Side-chain changes in a minibinder against steroid Delta-isomerase

The starting design is an 82-residue minibinder that rests one strand and one helix against its target, steroid Delta-isomerase. Every complex described here is a computed model, and every binding outcome is a prediction drawn from those models, not a measurement.

Target sequence: MLTPEYMKQIVDQYLAAINDGDMQAVMTIYADDAAVEDPAGTEPKRGDDILQFYTNAFAGGAKVELTGPVRISEKAAAFPFRAEINQQGGQVLVVEVIDIFEFDADGKVNKMTAHFGPANVTVKGA

Starting design: SELTLRYRDVPSPDGGEALLFVNSGDEPLSEEIKEIAERMAKIFAQQLLRRAPEGYKRAEIEATPDPDDPHTYIVRMRAAKA

In silico complex, binder last:
């Protein structure tokens, strides 16, 4: 049921949804009880807070793309990507991130951690 | 212009404290850069709140120019009682 091909497909679907600005499509990837830490180490977001987070974070639009192969284990995918996130005021956040998806038995992501810190952020001005 | 960030924990007996160094490259510091630095600090201050003692649920943020580097804001992030 969980295959490397399936998990890779979910990663691609996630990034495409963000590129499309379709936060409802992002939510289809997550289990109902999923926990999202973004950045990793912060209070987990759950339920409608996840949708609110993505809606607020990507309100100005973003461009996201893989910067290397998706790494896949038995029930997890870890993937490096670069995000260019438009901010109010015309700035662009450029973030290099590794996300980790942990999948449940139904093929939904039930935990996500986004690994980045200040050293991985550049702010390009307007 | 391009801003880069660096983070440093500061030991604090009253809760979490940390510094965010925001470097403007060759750009002179400005109020616009200060506002950006404060917004970036809000993102990373969330980690202080999670590890702060009970009742410390608010982040205080203060950006000041680095006296030793004319192209850097030092943004102090401190967990504070609500």
């Amino acid at each position: 049921m969980l295959t490397p091909e399936y998990m890779k497909q979910i990663v691609d679907q996630y990034l495409a949804a963000i590129n499309d600005g379709d936060m409802q499509a992002v939510m289809t990837i997550y289990a109902d009880d999923a926990a999202v830490e973004d950045p990793a180490g912060t209070e987990p977001k759950r339920g409608d807070d996840i949708l609110q987070f993505y809606t607020n974070a990507f309100a100005g639009g973003a461009k996201v793309e893989l910067t290397g192969p998706v790494r896949i284990s038995e029930k997890a995918a870890a993937f490096p990507f670069r995000a260019e996130i438009n901010q109010q005021g015309g700035q662009v956040l450029v973030v290099e991130v590794i996300d980790i998806f942990e999948f449940d038995a139904d093929g939904k992501v039930n935990k996500m951690t986004a690994h980045f810190g200040p050293a991985n952020v550049t702010v390009k001005g307007a | 212009s391009e801003l880069t960030l660096r983070y440093r924990d500061v030991p604090s007996p009253d809760g979490g404290e940390a510094l965010l160094f925001v470097n403007s490259g060759d750009e002179p510091l400005s109020e616009e850069i200060k506002e950006i630095a404060e917004r970036m600090a809000k993102i990373f201050a969330q980690q202080l709140l999670r590890r702060a003692p009970e009742g410390y649920k608010r982040a205080e943020i203060e950006a000041t120019p680095d006296p030793d580097d004319p192209h850097t804001y030092i943004v102090r992030m401190r967990a504070a009682k609500a």

The binder's first strand pairs with the target's last strand, through backbone hydrogen bonds from Ser1 to target Gly125 and from Leu3 to target Val123. Binder Leu5, Tyr7, Leu20 and Phe44 gather around target Pro118. Along the binder's first helix, Ile36, Arg39 and Met40 cover target Gln91, Leu93 and Val123, while Gln46 and Arg50 meet the target loop around Thr42.

Each trial changes the current lead, the best binder so far, which at first is the starting design.

1. Binder Phe44 lies against target Phe116, Gly117 and Pro118. What does Phe44Leu do? Prediction: It is expected to hurt badly, and the binder can no longer be placed reliably on the target. Leucine is also hydrophobic, so this patch probably needs the broad surface of a large, nonpolar ring.

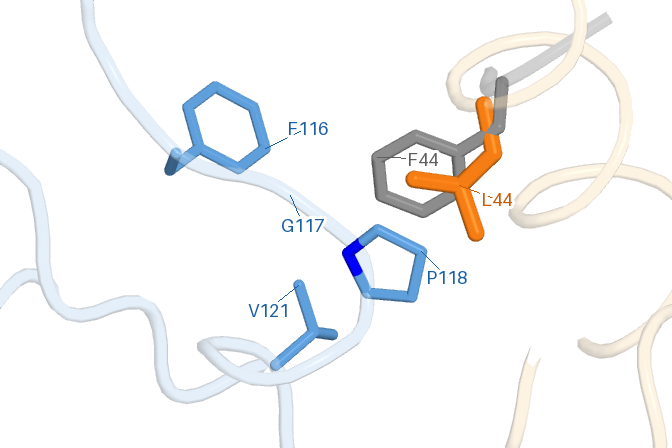
Phe44Leu beside target Phe116, Gly117, Pro118 and Val121, with the old side chain gray, the new one orange and target residues blue. These views use one predicted model apiece and draw its polar contacts as dashes; the discussion ignores those that don't recur across predictions.

2. Binder Arg50 touches target Gly41, Thr42 and Glu43, and hydrogen-bonds to the backbone of the first two. How does Arg50His fare? Prediction: This change is expected to help, and it enters the current lead. Histidine touches the same three residues but trades the backbone bonds for a hydrogen bond to target Glu43. A shorter side chain may lose less freedom when it settles against this loop.

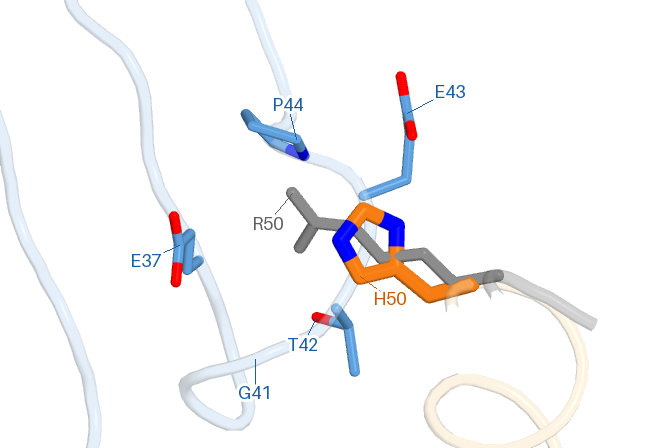
Arg50His with target Gly41, Thr42 and Glu43.

3. What follows from Leu5Arg, where the binder's leucine contacts target Pro118 and Val121? Prediction: The change is expected to hurt severely. No dependable bound arrangement emerges. The likely difficulty is that arginine brings a charge to two nonpolar side chains, which cannot replace the water it would shed.

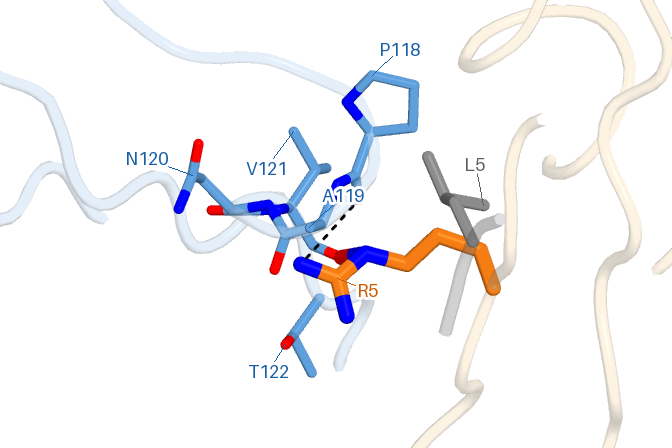
Leu5Arg alongside target Pro118 through Thr122.

4. Binder Gln46 rests on target Thr42. Does Gln46Glu make a difference? Prediction: It is expected to leave binding about the same, so glutamine stays. Glutamate has a similar shape, keeps the contact and adds a salt bridge to target Lys45. Surface salt bridges compete with water, which may be why this one brings no clear gain.

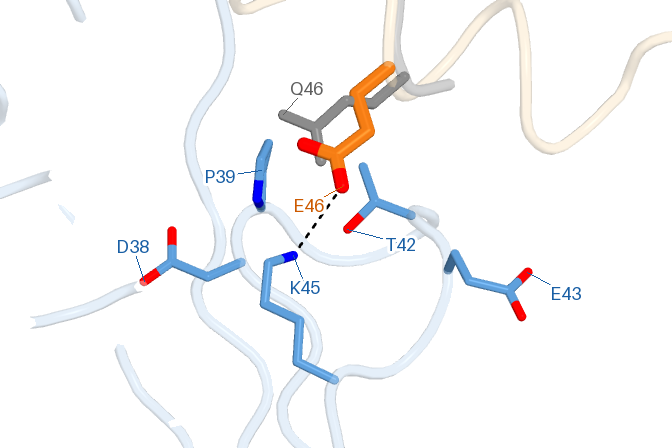
Gln46Glu near target Thr42, Glu43 and Lys45.

5. Binder Leu3 pairs its backbone with target Val123 and touches both that residue and Ala126, while binder Leu5 meets target Pro118 and Val121. What about Leu3Ala + Leu5His? Prediction: Together they are expected to hurt greatly, leaving the binder's placement uncertain. Alanine removes nonpolar bulk and histidine puts a polar ring on a nonpolar patch, so either or both could be responsible.

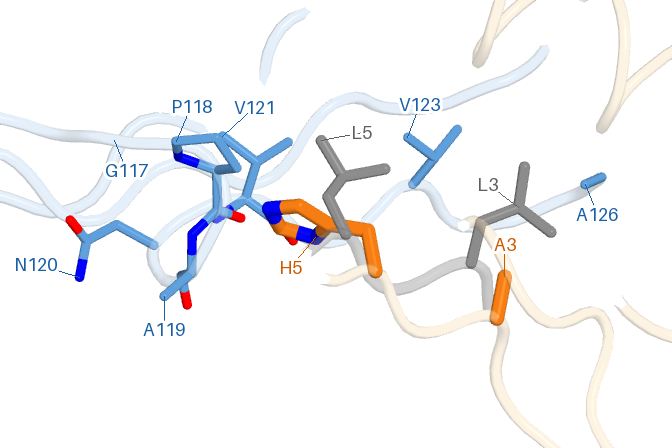
Leu3Ala + Leu5His laid onto the earlier design's pose, with target Pro118, Val121, Val123 and Ala126.

6. In the current lead, Glu2 touches target Thr122 and forms a salt bridge with target Lys124, and Gln46 sits on target Thr42. How does Glu2Ile + Gln46Arg compare? Prediction: The pair is expected to hurt. Ile2 only grazes target Thr122 and Val123, and Arg46 makes faint contact with target Asp38, Pro39 and Thr42. Looser packing is a plausible cause, but the two effects cannot be separated.

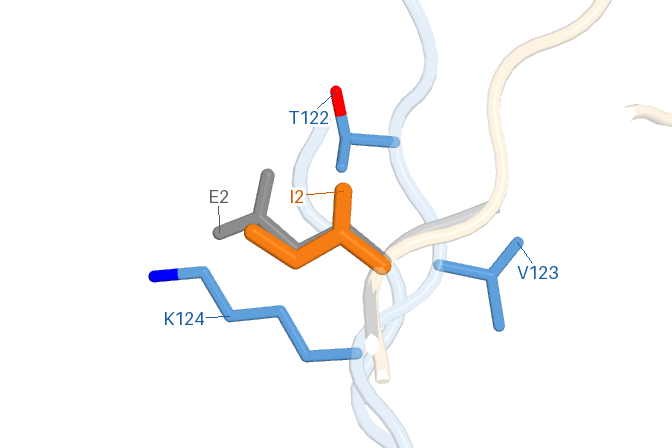
Glu2Ile with target Thr122, Val123 and Lys124.

7. What does Phe44His do at the binder position that covers target Phe116, Gly117 and Pro118? Prediction: Histidine is expected to hurt a great deal, and the model gives no trustworthy complex. An aromatic ring alone seems insufficient, perhaps because this one is smaller and more polar than phenylalanine's.

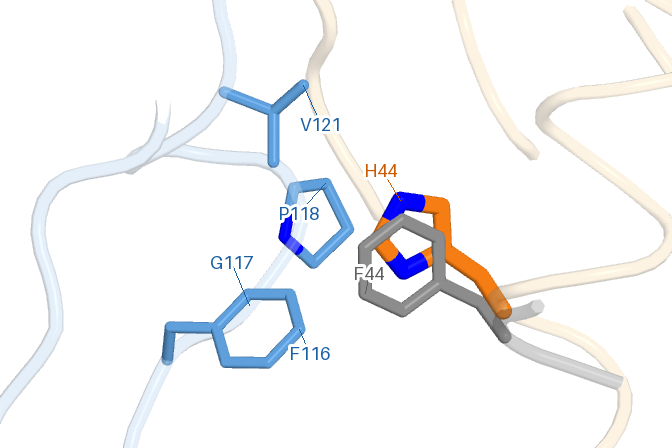
Phe44His with target Phe116, Gly117, Pro118 and Val121.

8. Binder Ile36 contacts target Gln91, Val123 and Ala126. What is the effect of Ile36Thr? Prediction: It is expected neither to help nor to hurt, and isoleucine remains. Threonine still touches target Gln91 and Val123 and hydrogen-bonds to the former. Binder Glu32 loses its own bond to Gln91, and contacts with target Ala126 disappear. Gains and losses may cancel at this partly polar site.

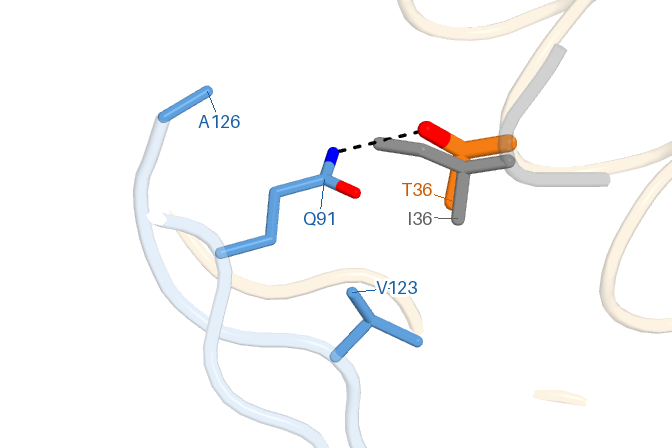
Ile36Thr among target Gln91, Val123 and Ala126.

9. Binder Leu5 sits against target Pro118 and Val121, and binder Gln46 against target Thr42. What comes of Leu5Trp + Gln46Ser? Prediction: The combination is expected to hurt heavily, with no convincing placement of the binder. Tryptophan may be too bulky for its space and serine too short to reach the loop, though neither is tested alone.

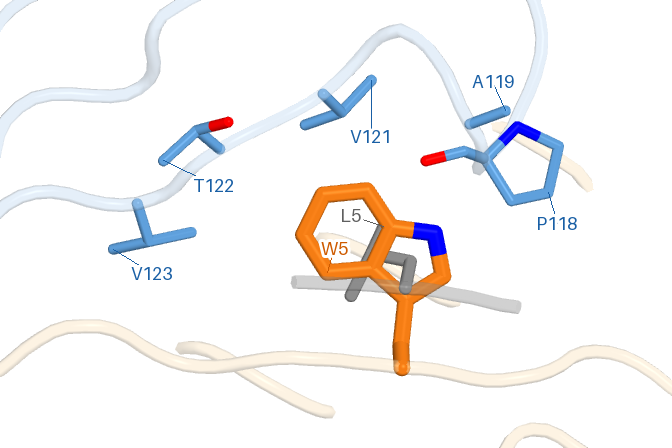
Leu5Trp near target Pro118, Val121 and Val123.

10. How does Leu5Ile suit the spot where the binder's leucine meets target Pro118 and Val121? Prediction: Binding is expected to hold about steady, and the change is not kept. Isoleucine makes both contacts, suggesting that a similarly sized nonpolar side chain can do the same job. Elsewhere, binder Gln47 gains a hydrogen bond to the backbone of target Ala40, and binder Glu2 loses its salt bridge.

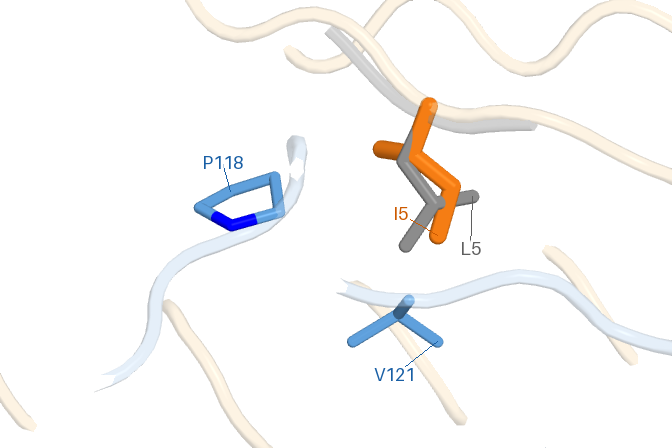
Leu5Ile with target Pro118 and Val121.

11. Binder Met40 spans target Leu93 and Val123. What happens with Met40Leu? Prediction: Little difference is expected, so methionine stays. Leucine reaches only Val123. Binder Arg39 loses its bond to target Gln91 and binder Ile36 leaves target Ala126, but binder Ile43 now meets target Phe116, which may compensate.

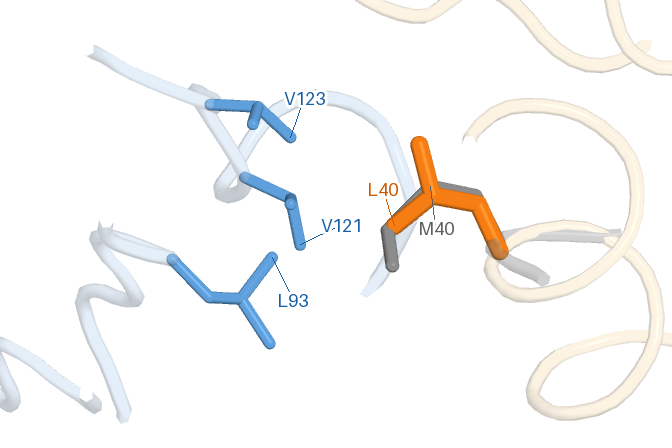
Met40Leu beside target Leu93, Val121 and Val123.

12. Where does Phe44Thr leave the design, given that the binder's phenylalanine touches target Phe116, Gly117 and Pro118? Prediction: It is expected to hurt sharply. Threonine merely brushes Pro118, and binder Ser1, Leu3 and Ile36 all lose contact with target Ala126. A small, polar side chain probably leaves most of the ring's patch uncovered.

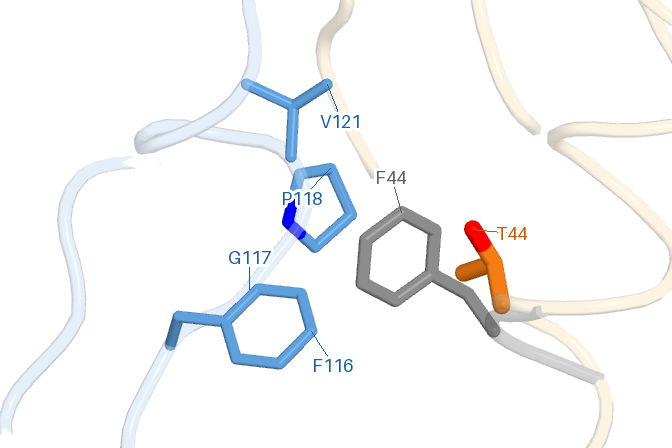
Phe44Thr with target Phe116, Gly117, Pro118 and Val121.

13. Binder Ser1 hydrogen-bonds to the backbone of target Gly125 and Ala126, and binder Leu5 contacts target Pro118 and Val121. What does Ser1Met + Leu5Met bring? Prediction: The pair is expected to help, and both changes join the current lead. Met1 keeps the backbone bond to target Gly125 and also lies against it, while Met5 retains leucine's partners. Contacts with target Ala126 and the salt bridge to target Lys124 are lost. Flexible nonpolar side chains may fit more comfortably here, but neither change can take the credit alone.

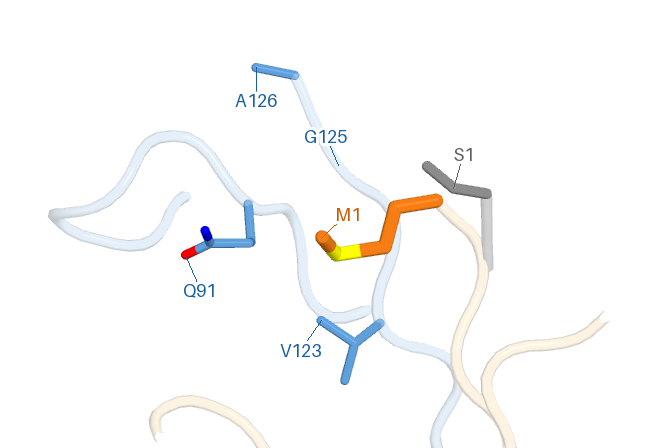
Ser1Met with target Gln91, Val123, Gly125 and Ala126.

14. Binder Glu2 now touches target Thr122, and binder Leu3 both pairs with and leans on target Val123. How does Glu2Tyr + Leu3His turn out? Prediction: It is expected to hurt badly. Tyr2 contacts target Lys124 instead, while His3 keeps leucine's interactions. Among other shifts, binder Met5 leaves target Pro118 and binder Arg39 switches from target Gln91 to Gln87. A polar ring beside valine may unsettle the interface, although tyrosine could also contribute.

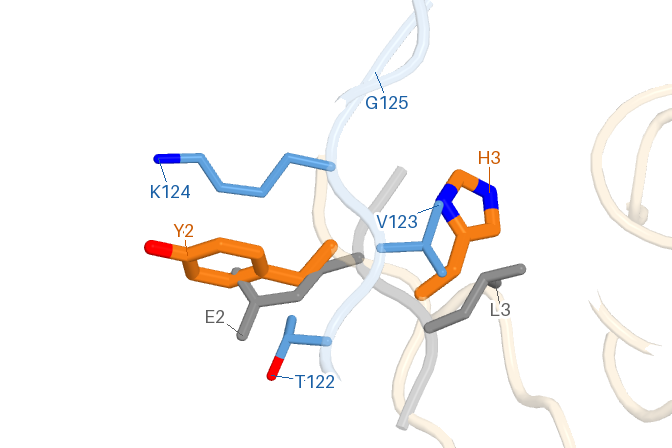
Glu2Tyr + Leu3His along target Thr122 through Gly125.

15. Binder Tyr7 leans on target Pro118. What is the result of Tyr7Gln? Prediction: Glutamine is expected to help, and it is carried into the current lead. It touches the same proline, so a ring appears unnecessary here. The contacts do not explain the improvement.

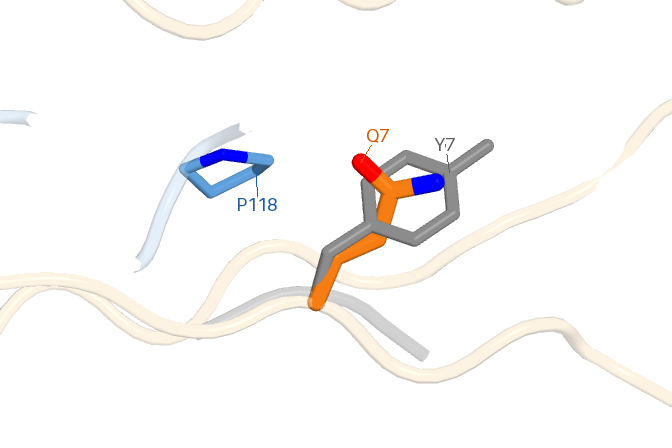
Tyr7Gln next to target Pro118.

16. Binder Glu2 meets target Thr122, and binder Phe44 covers target Phe116, Gly117 and Pro118. What does Glu2Lys + Phe44Ile do? Prediction: These changes are expected to hurt severely. Lys2 still touches Thr122, but Ile44 reaches only Pro118. The earlier single changes at binder position 44 make the missing ring the likelier cause, without ruling out a cost from lysine.

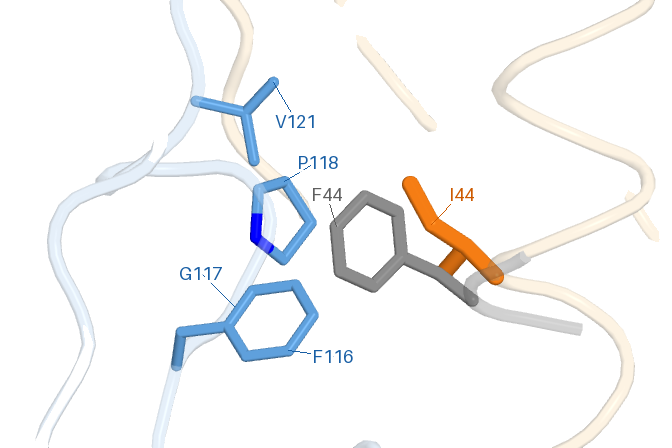
Phe44Ile with target Phe116, Gly117, Pro118 and Val121.

17. How does Gln46Thr fare where the binder's glutamine rests on target Thr42? Prediction: The change is expected to hurt. The new side chain hardly reaches Thr42. Since glutamate holds this contact at no clear cost, a glutamine-like length and shape probably matter here.

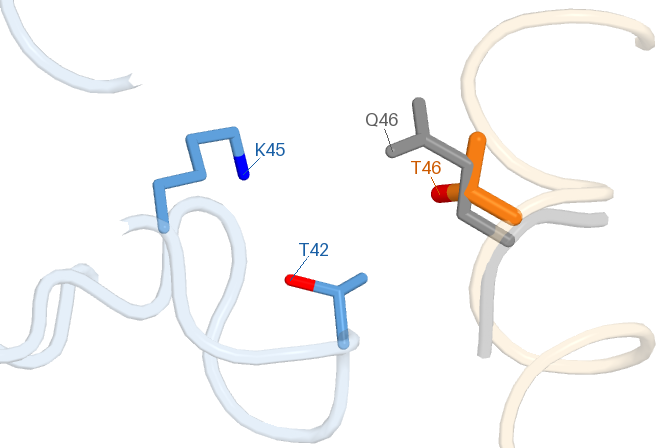
Gln46Thr near target Thr42 and Lys45.

18. What about Phe44Trp, replacing the binder ring that contacts target Phe116, Gly117 and Pro118? Prediction: It is expected to be roughly neutral, and phenylalanine is retained. Tryptophan keeps those contacts and extends to target Pro39 and Val121. This supports a need for a large, mostly nonpolar ring, though extra reach brings no evident benefit.

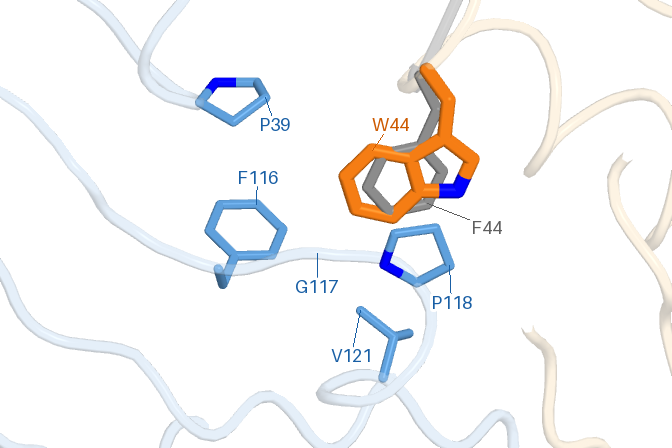
Phe44Trp with target Pro39, Phe116, Gly117, Pro118 and Val121.

19. Leu20, on the binder's second strand, touches target Pro118. What follows from Leu20Phe? Prediction: It is expected to hurt. Phenylalanine still meets the proline, and binder Phe44 gains contact with target Pro39, but binder Arg39 loses its hydrogen bond to target Gln91. The added bulk may nudge the binder's helix out of position.

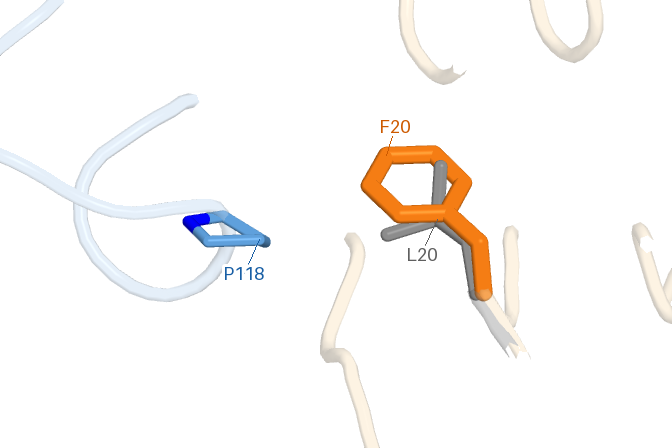
Leu20Phe next to target Pro118.

The best design overall carries Ser1Met + Leu5Met + Tyr7Gln + Arg50His. It is predicted to bind far better than the starting design, and its interface is modelled with confidence.

Final design: MELTMRQRDVPSPDGGEALLFVNSGDEPLSEEIKEIAERMAKIFAQQLLHRAPEGYKRAEIEATPDPDDPHTYIVRMRAAKA

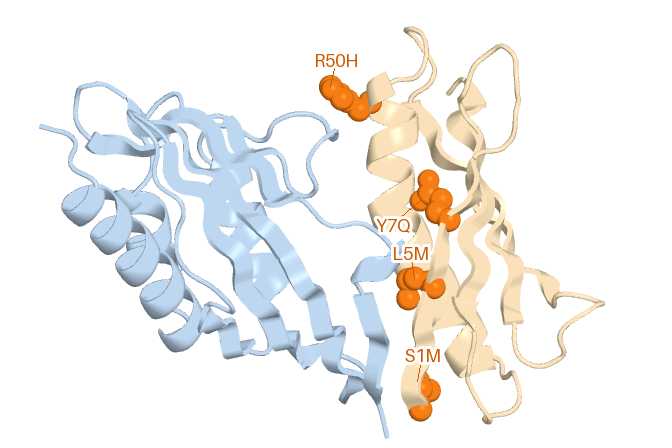
The whole final complex, with the target pale blue, the binder pale orange and side chains that differ from the start as orange spheres.

The predictions favor a binder that pairs its backbone with target Val123 and Gly125 and packs closely around target Pro118. The clearest preference is for phenylalanine or tryptophan at binder position 44. Position 5 suits a medium-sized nonpolar side chain such as leucine, isoleucine or methionine, the last favored together with Met1. Leucine is preferred to phenylalanine at position 20 and is the safest choice at position 3, although the evidence there comes only from paired changes.

Around this core, the predictions favor polar side chains on the binder: glutamine over tyrosine at position 7, histidine over arginine at 50, and glutamine or glutamate at 46 to reach target Thr42. Binder positions 36 and 40 tolerate threonine and leucine, respectively. The choices to avoid, by these predictions, are a smaller or more polar residue at 44, arginine and probably rings at 5, and a short side chain at 46.